Binder design problems: a 63-residue minibinder against a LacI-type protein

The target is an HTH lacI-type domain-containing protein from Streptococcus. Structures and binding outcomes alike are predictions computed from modelled complexes of target and binder, and none of them is a measurement.

Target sequence: MTNIREIAKLSGYSVSNVSRVLNNHPYVSDEAREKILQIVRELDYTPNLVAKELSLGNTYKVGVVIPHVRHTYFTKLINGMLDQAQRSAYNLLLLPSQYDKELELQYLEQLRGQAFDHLIFTSRSIGLETIASYAKYGNIVCLETVNHSQLSSVYVDRKPACREAFR
Starting binder sequence: QPPEVVVYAGNANITLLMIAVSAFDNFLDDDDDDDDDDDEELRRARANARALRRQLRRAQRRQ

1. Problem: The first variant carries Q1P/E4R/G10A/E41D. P1 and R4 lie at the start of the chain and its first strand, A10 in the loop that follows, D41 in the second helix. Does it improve on the starting design? Solution: It comes out ahead in the prediction, and all four substitutions are carried forward. Position 4 keeps its backbone pairing with target D157, while P1 now rests on target K159. A10 gains contact with target Q150 and L151 and a backbone H-bond to S152, where G10 had only a light touch. D41, like E41, meets nothing. The binder also shifts, so no single change earns the credit; one plausible help is that R4 puts a positive charge near D157 where E4 had a negative one.

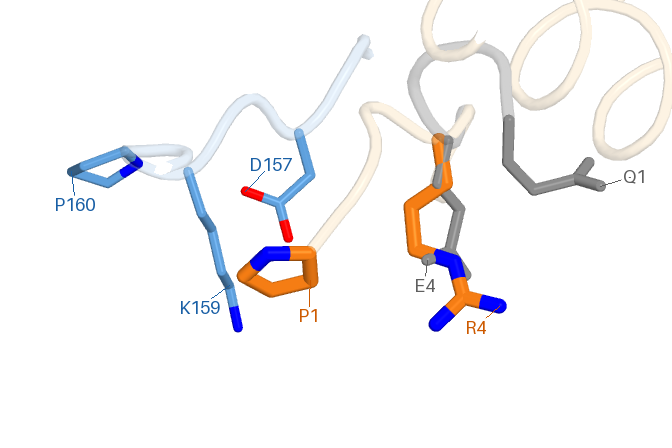
E4R and Q1P beside target D157, K159 and P160, with old side chains gray, new ones orange and target residues blue. In every panel, a dashed line is a polar contact in that particular model; the discussion ignores those that don't recur across predictions.

2. Problem: P2I/Y8Q/V21P/N26R alters the N-terminal loop, the first strand, the first helix and the loop after it. How does it compare with the current lead? Solution: It falls far behind in the prediction, and the lead stands. In the lead, Y8 pairs backbone to backbone with target S153 and lies against S153 and Y155, N26 sits on K76, and P2 and V21 make only slight contacts. The variant has no reliably modelled placement, so its own contacts cannot be read. V21P is a likely contributor, since proline fits poorly inside a helix.

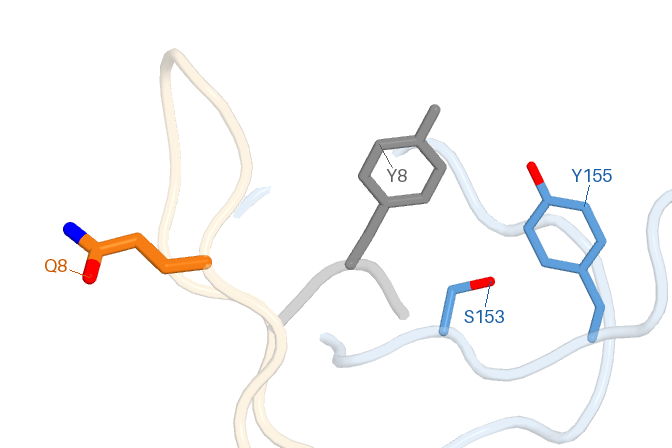
Y8Q near target S153 and Y155, with the variant laid onto the earlier design's pose.

3. Problem: L17Y/N26L/D32Y puts two tyrosines and a leucine into the first helix and the loop beyond it. Is the predicted effect positive or negative? Solution: Negative, though not drastically so, and none of the three is kept. Y17 gains contact with target V141 and S152 and an H-bond to S152. L26 keeps K76 and adds N79, while position 32 touches nothing before or after. Yet the binder shifts, and P1 loses K159, Y8 loses Y155 and L16 loses N139. The new contacts seemingly do not repay those losses.

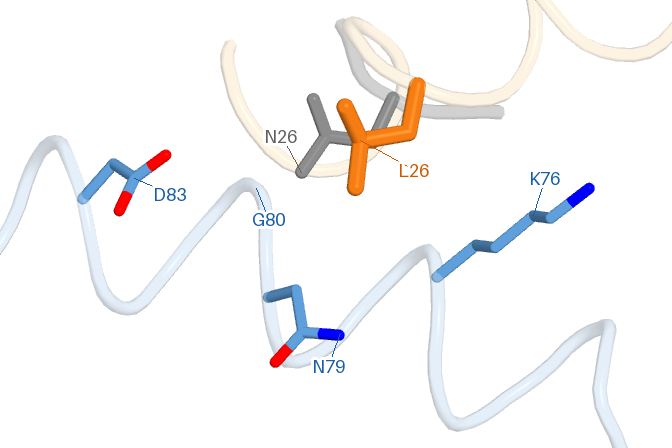
N26L near target K76, N79, G80 and D83.

4. Problem: V6A trims a strand residue, and S22V makes a helix residue hydrophobic. What does the pair do to the current lead? Solution: The pair comes out far behind in the prediction, so V6 and S22 remain. V6 pairs with the backbone of target Y155 and its side chain lies on Y155 and D157; S22 rests on Q84. No dependable pose emerges for the variant. One possible reason is that valine gives up serine's polar group beside polar Q84, but the pair does not show which substitution does the harm.

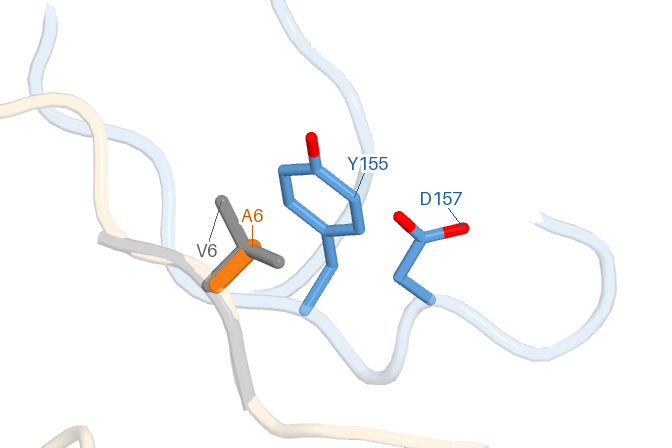
V6A near target Y155 and D157.

5. Problem: R4E/M18L/S22I/F24Y restores the original residue at position 4 and changes three positions in the first helix. Does it hold up? Solution: No; the predicted effect is strongly negative, and the lead is unchanged. F24 is a broad hydrophobic contact, reaching target L77, L143, V154, Y155 and V156, while M18 and S22 both lie on Q84. The model gives no trustworthy placement for the replacements. F24Y may hurt by bringing a polar hydroxyl into a mostly greasy pocket, though four changes arrive together.

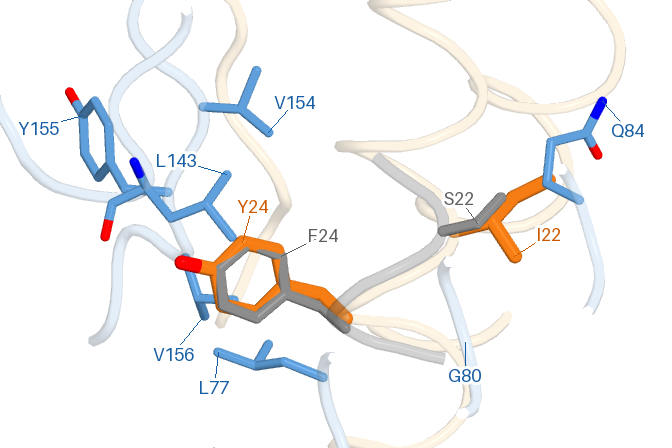
F24Y and S22I near target L77, G80, Q84, L143, V154, Y155 and V156.

6. Problem: V6A returns, now with F27Y in the loop after the first helix and A45V in the second helix. Where does this variant land? Solution: It comes out ahead in the prediction, and A6, Y27 and V45 join the lead. A6 keeps the backbone pairing with target Y155 and still touches its side chain, giving up only D157. F27 had rested on Y73 and K76; Y27 instead makes an H-bond to R158, which phenylalanine's side chain cannot do. V45 reaches V156, where A45 touched nothing. The gain belongs to the set, but V6A is evidently tolerable in this company.

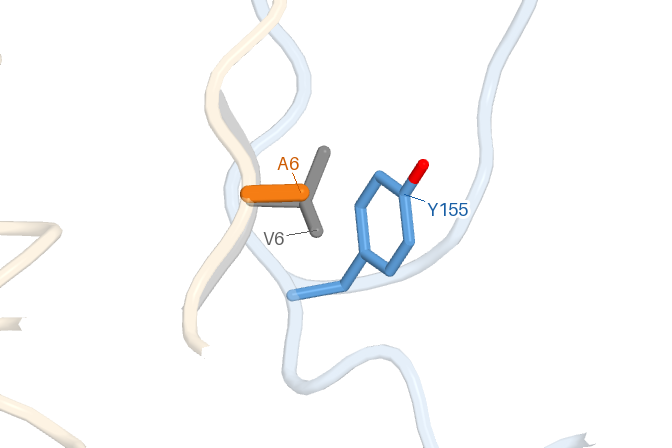
V6A near target Y155, with the old binder laid onto the new pose.

7. Problem: T15Y/A23F/F24V/V45W redistributes bulk along both helices. Does the current lead benefit? Solution: The variant lands far behind in the prediction, and all four are dropped. In the lead, T15 lies on target Y90, A23 on L77 and M81, F24 on its wide hydrophobic patch and V45 on V156. None of the new side chains can be placed with confidence. A likely strain is size: A23F adds a ring where a small residue fits, while F24V removes one that fills space.

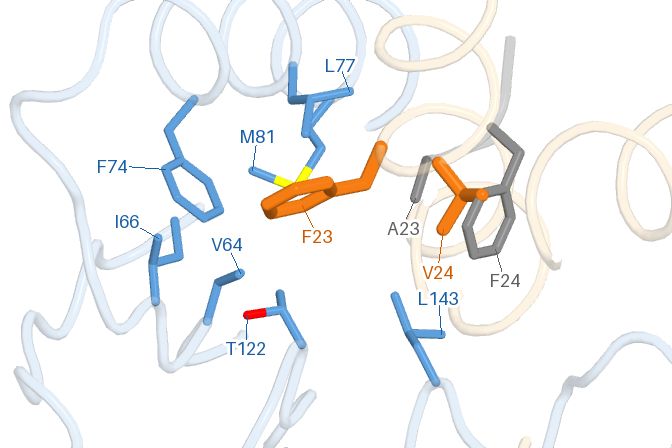
A23F and F24V near target V64, I66, F74, L77, M81, T122 and L143.

8. Problem: P2D/L17A/R53K/R61I makes four scattered changes, from the N-terminal loop to the second helix. How much do they matter? Solution: A great deal, it seems: the variant is far behind in the prediction and the lead stays put. The contacts scarcely account for that. Position 2 still only grazes target D157, now with A161; L17 loses a slight touch on S152; K53 grazes Q84 as R53 did; position 61 meets nothing either way. N11 swaps an H-bond to S152 for one to N139. D2 does set a negative charge near D157, which may be unfavorable.

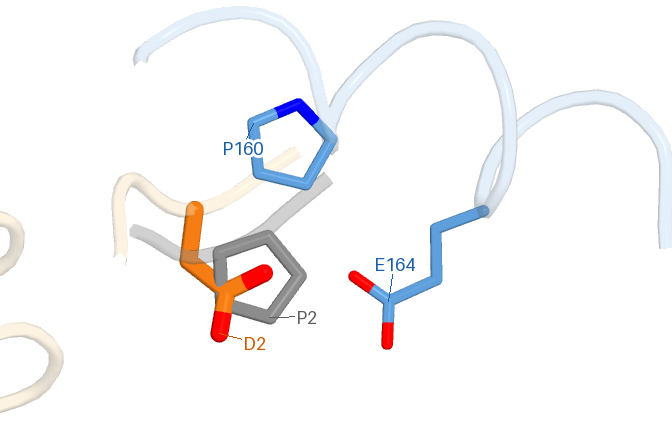
P2D near target P160 and E164.

9. Problem: Y8F removes a hydroxyl from the first strand, and A23L enlarges a residue in the first helix. What follows? Solution: The pair comes out far behind in the prediction, leaving Y8 and A23 in the lead. Y8 contributes a backbone pairing with target S153, and A23 lies on L77 and M81. With no confident model of the variant, the cause stays open. Leucine's extra bulk at position 23 is one candidate; the contacts listed for Y8 do not show its hydroxyl at work.

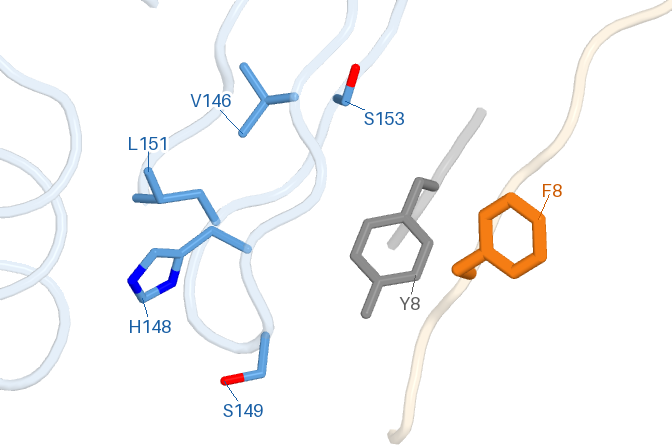
Y8F near target V146, H148, S149, L151 and S153, with the variant laid onto the earlier design's pose.

10. Problem: Y8R/A9D places a positive and a negative residue side by side at the end of the first strand. Is this better or worse than the current lead? Solution: Better: it comes out ahead in the prediction, and both substitutions are carried forward. R8 keeps the backbone pairing with target S153, and its side chain adds H-bonds to the backbone of V146, H148 and L151 and contact with N147. D9 grazes S152 much as A9 did. Nearby, N11 loses N139 and S152 and N13 loses H118, while A12 gains contact with N139 and N13 a backbone H-bond to it. Arginine's several H-bonding groups suit this exposed backbone, though D9 cannot be ruled out as a help.

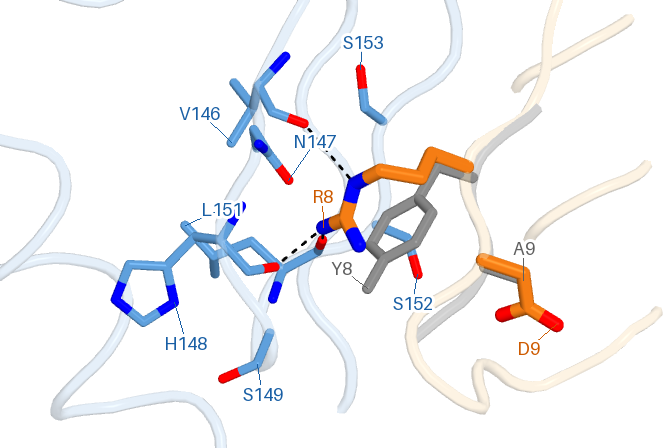
Y8R and A9D near target V146, N147, H148, S149, L151, S152 and S153.

11. Problem: V5Y/N13T/N26W/D29K combines two larger side chains with a trimmed loop residue and a reversed charge. What is the outcome? Solution: The variant is far behind in the prediction, and nothing is kept. W26 does broaden its hold, touching target K76, N79 and G80 with an H-bond to D83. But D29 loses its salt bridge with R158, T13 loses the backbone H-bond to N139, Y5 makes only faint contact, and R8 loses all three side-chain H-bonds as the binder shifts. D29K probably hurts by setting a positive charge opposite positive R158.

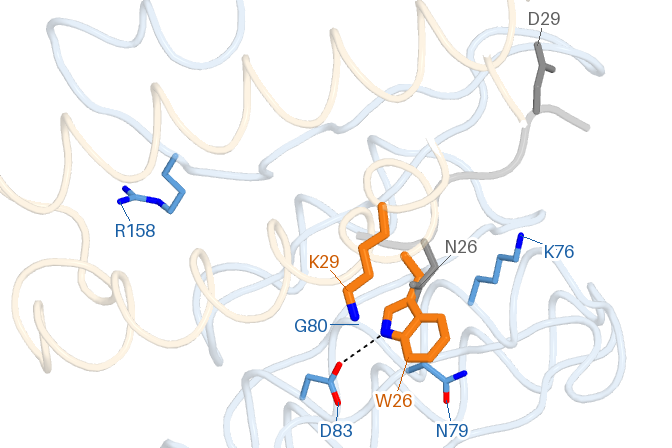
N26W and D29K near target K76, N79, G80, D83 and R158.

12. Problem: V5L/A6K/M18Q/A23M changes two strand residues and two helix residues. Does the lead gain? Solution: The predicted effect is strongly negative, and the lead keeps all four originals. There, A6 pairs with target Y155, M18 lies on Q84, A23 sits on L77 and M81, and V5 makes light contacts. The variant's pose is too uncertain to interpret. Methionine may be too large at position 23, but the test does not isolate it.

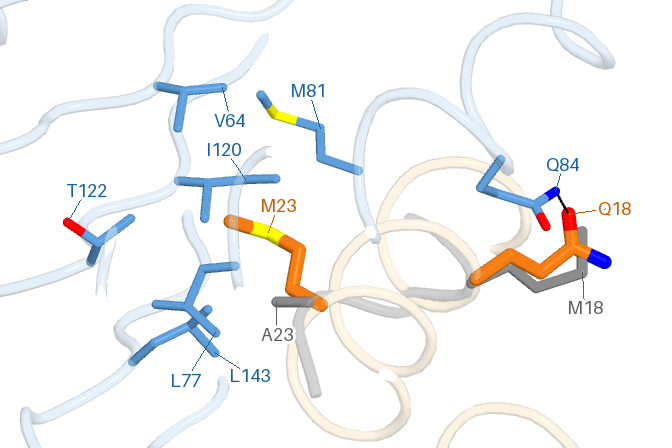
A23M and M18Q near target V64, L77, M81, Q84, I120, T122 and L143.

13. Problem: P2I/A23E/L28I/R53M adds a charge in the first helix and hydrophobic side chains elsewhere. Which way does the prediction go? Solution: It comes out behind, by a plain rather than a large margin, so the lead remains. I28 firms up contact with target Y73 and K76, M53 settles on Q84, and N26 gains an H-bond to the backbone of K76. Position 2 hardly changes. E23 touches L77, M81 and L143, while F24 loses L77 and L143. A charged residue among hydrophobic ones is a reasonable suspect.

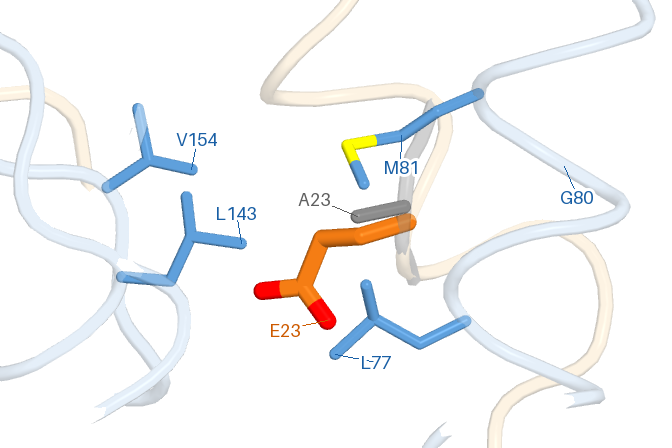
A23E near target L77, G80, M81, L143 and V154.

14. Problem: A10G restores the original loop glycine, and A20P puts a proline in the first helix. How does the pair fare? Solution: Poorly: it is far behind in the prediction, and A10 and A20 stay. A10 touches target Q150 and L151 and makes a backbone H-bond to S152; A20 lies on V154. The variant yields no pose worth reading. Proline's poor fit within a helix is a likely cause, and lost contact at position 10 may add to it.

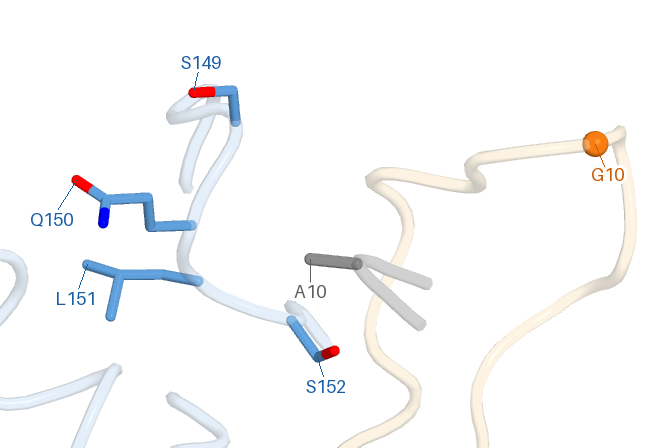
A10G near target S149, Q150, L151 and S152, with the variant laid onto the earlier design's pose.

15. Problem: S22V comes back, accompanied by L28Y and D33P in the loop between the helices. Does the new company help? Solution: No, the variant comes out far behind in the prediction and the lead is untouched. S22 lies on target Q84, L28 only brushes T72, Y73 and K76, and D33 meets nothing. Again the model is unsure where the variant sits. Loss of a polar group beside Q84 could contribute, but L28Y and D33P are equally untested alone.

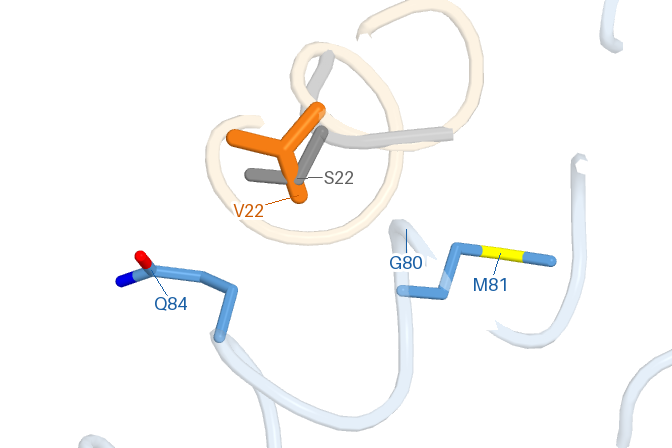
S22V near target G80, M81 and Q84.

16. Problem: R8K/T15A/L17M/A20V keeps the charge at position 8 and adjusts three helix residues. Is the charge enough? Solution: Apparently not: the variant is far behind in the prediction, and R8 stays. K8 keeps the pairing with target S153 but only one side-chain H-bond, to the backbone of V146, losing those to H148 and L151. A15 still touches Y90, M17 gains V141 and S152, and V20 spreads over I120, V141, L143 and V154. The binder shifts, though, and contacts with N139 and K76 disappear. Lysine's single amine offers less H-bonding than arginine, which may explain part of the drop.

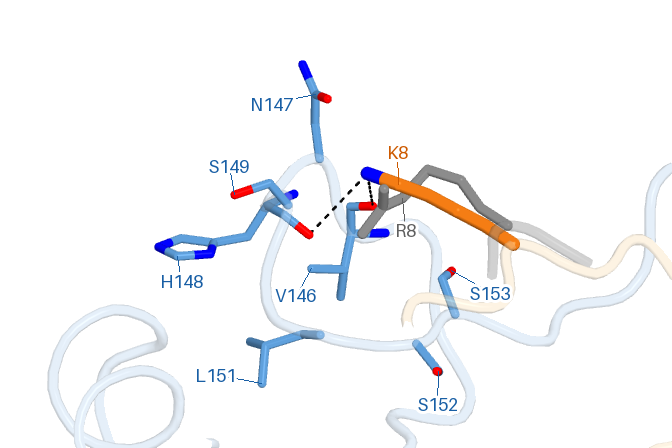
R8K near target V146, N147, H148, S149, L151, S152 and S153.

17. Problem: R8G/A20F/L28E strips one side chain, enlarges another and adds a negative charge. What does the prediction say? Solution: The variant comes out far behind, and the lead keeps R8, A20 and L28. Glycine has no side chain to replace R8's H-bonds to the backbone of target V146, H148 and L151. A20 lies on V154, and L28 makes light contacts. No firm placement is available for the variant, so the loss at position 8 is a probable contributor, not a proven one.

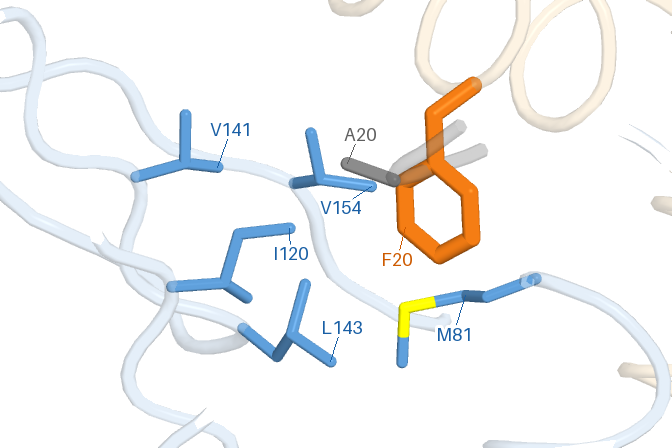
A20F near target M81, I120, V141, L143 and V154.

The overall best is therefore the lead set by Y8R/A9D, which also carries Q1P/E4R/G10A/E41D and V6A/F27Y/A45V. It is predicted to come out far ahead of the starting design.

Final binder sequence: PPPRVAVRDANANITLLMIAVSAFDNYLDDDDDDDDDDDEDLRRVRANARALRRQLRRAQRRQ

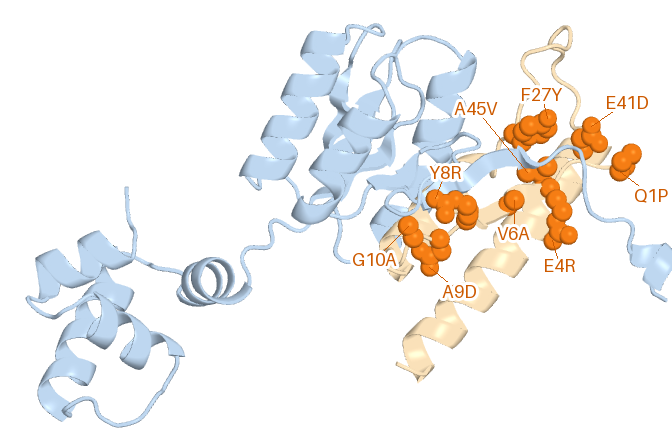
The whole final complex, target pale blue and binder pale orange, with the side chains that differ from the start as orange spheres.

What the predictions favor in a binder for this target

The predictions favor a first strand whose backbone pairs with target D157, Y155 and S153 through positions 4, 6 and 8. Position 8 looks best as arginine, whose side chain reaches the backbone of V146, H148 and L151; Q, F, K and G all appear in variants that fall behind. Alanine suffices at position 6, and alanine at 10 suits the turn near S152.

On the first helix, L16 and F24 supply the broad hydrophobic contacts. Position 23 seems to want a small residue against L77 and M81, since F, L, M and E all sit in losing sets. Serine at 22 and alanine at 20 are likewise safest left alone. Near R158, Y27 offers an H-bond and D29 a negative charge.

The things to avoid are proline within the helix, positive charge facing R158, and extra contacts bought by shifting the whole binder. Most substitutions were tried in groups, so these are leanings rather than isolated effects.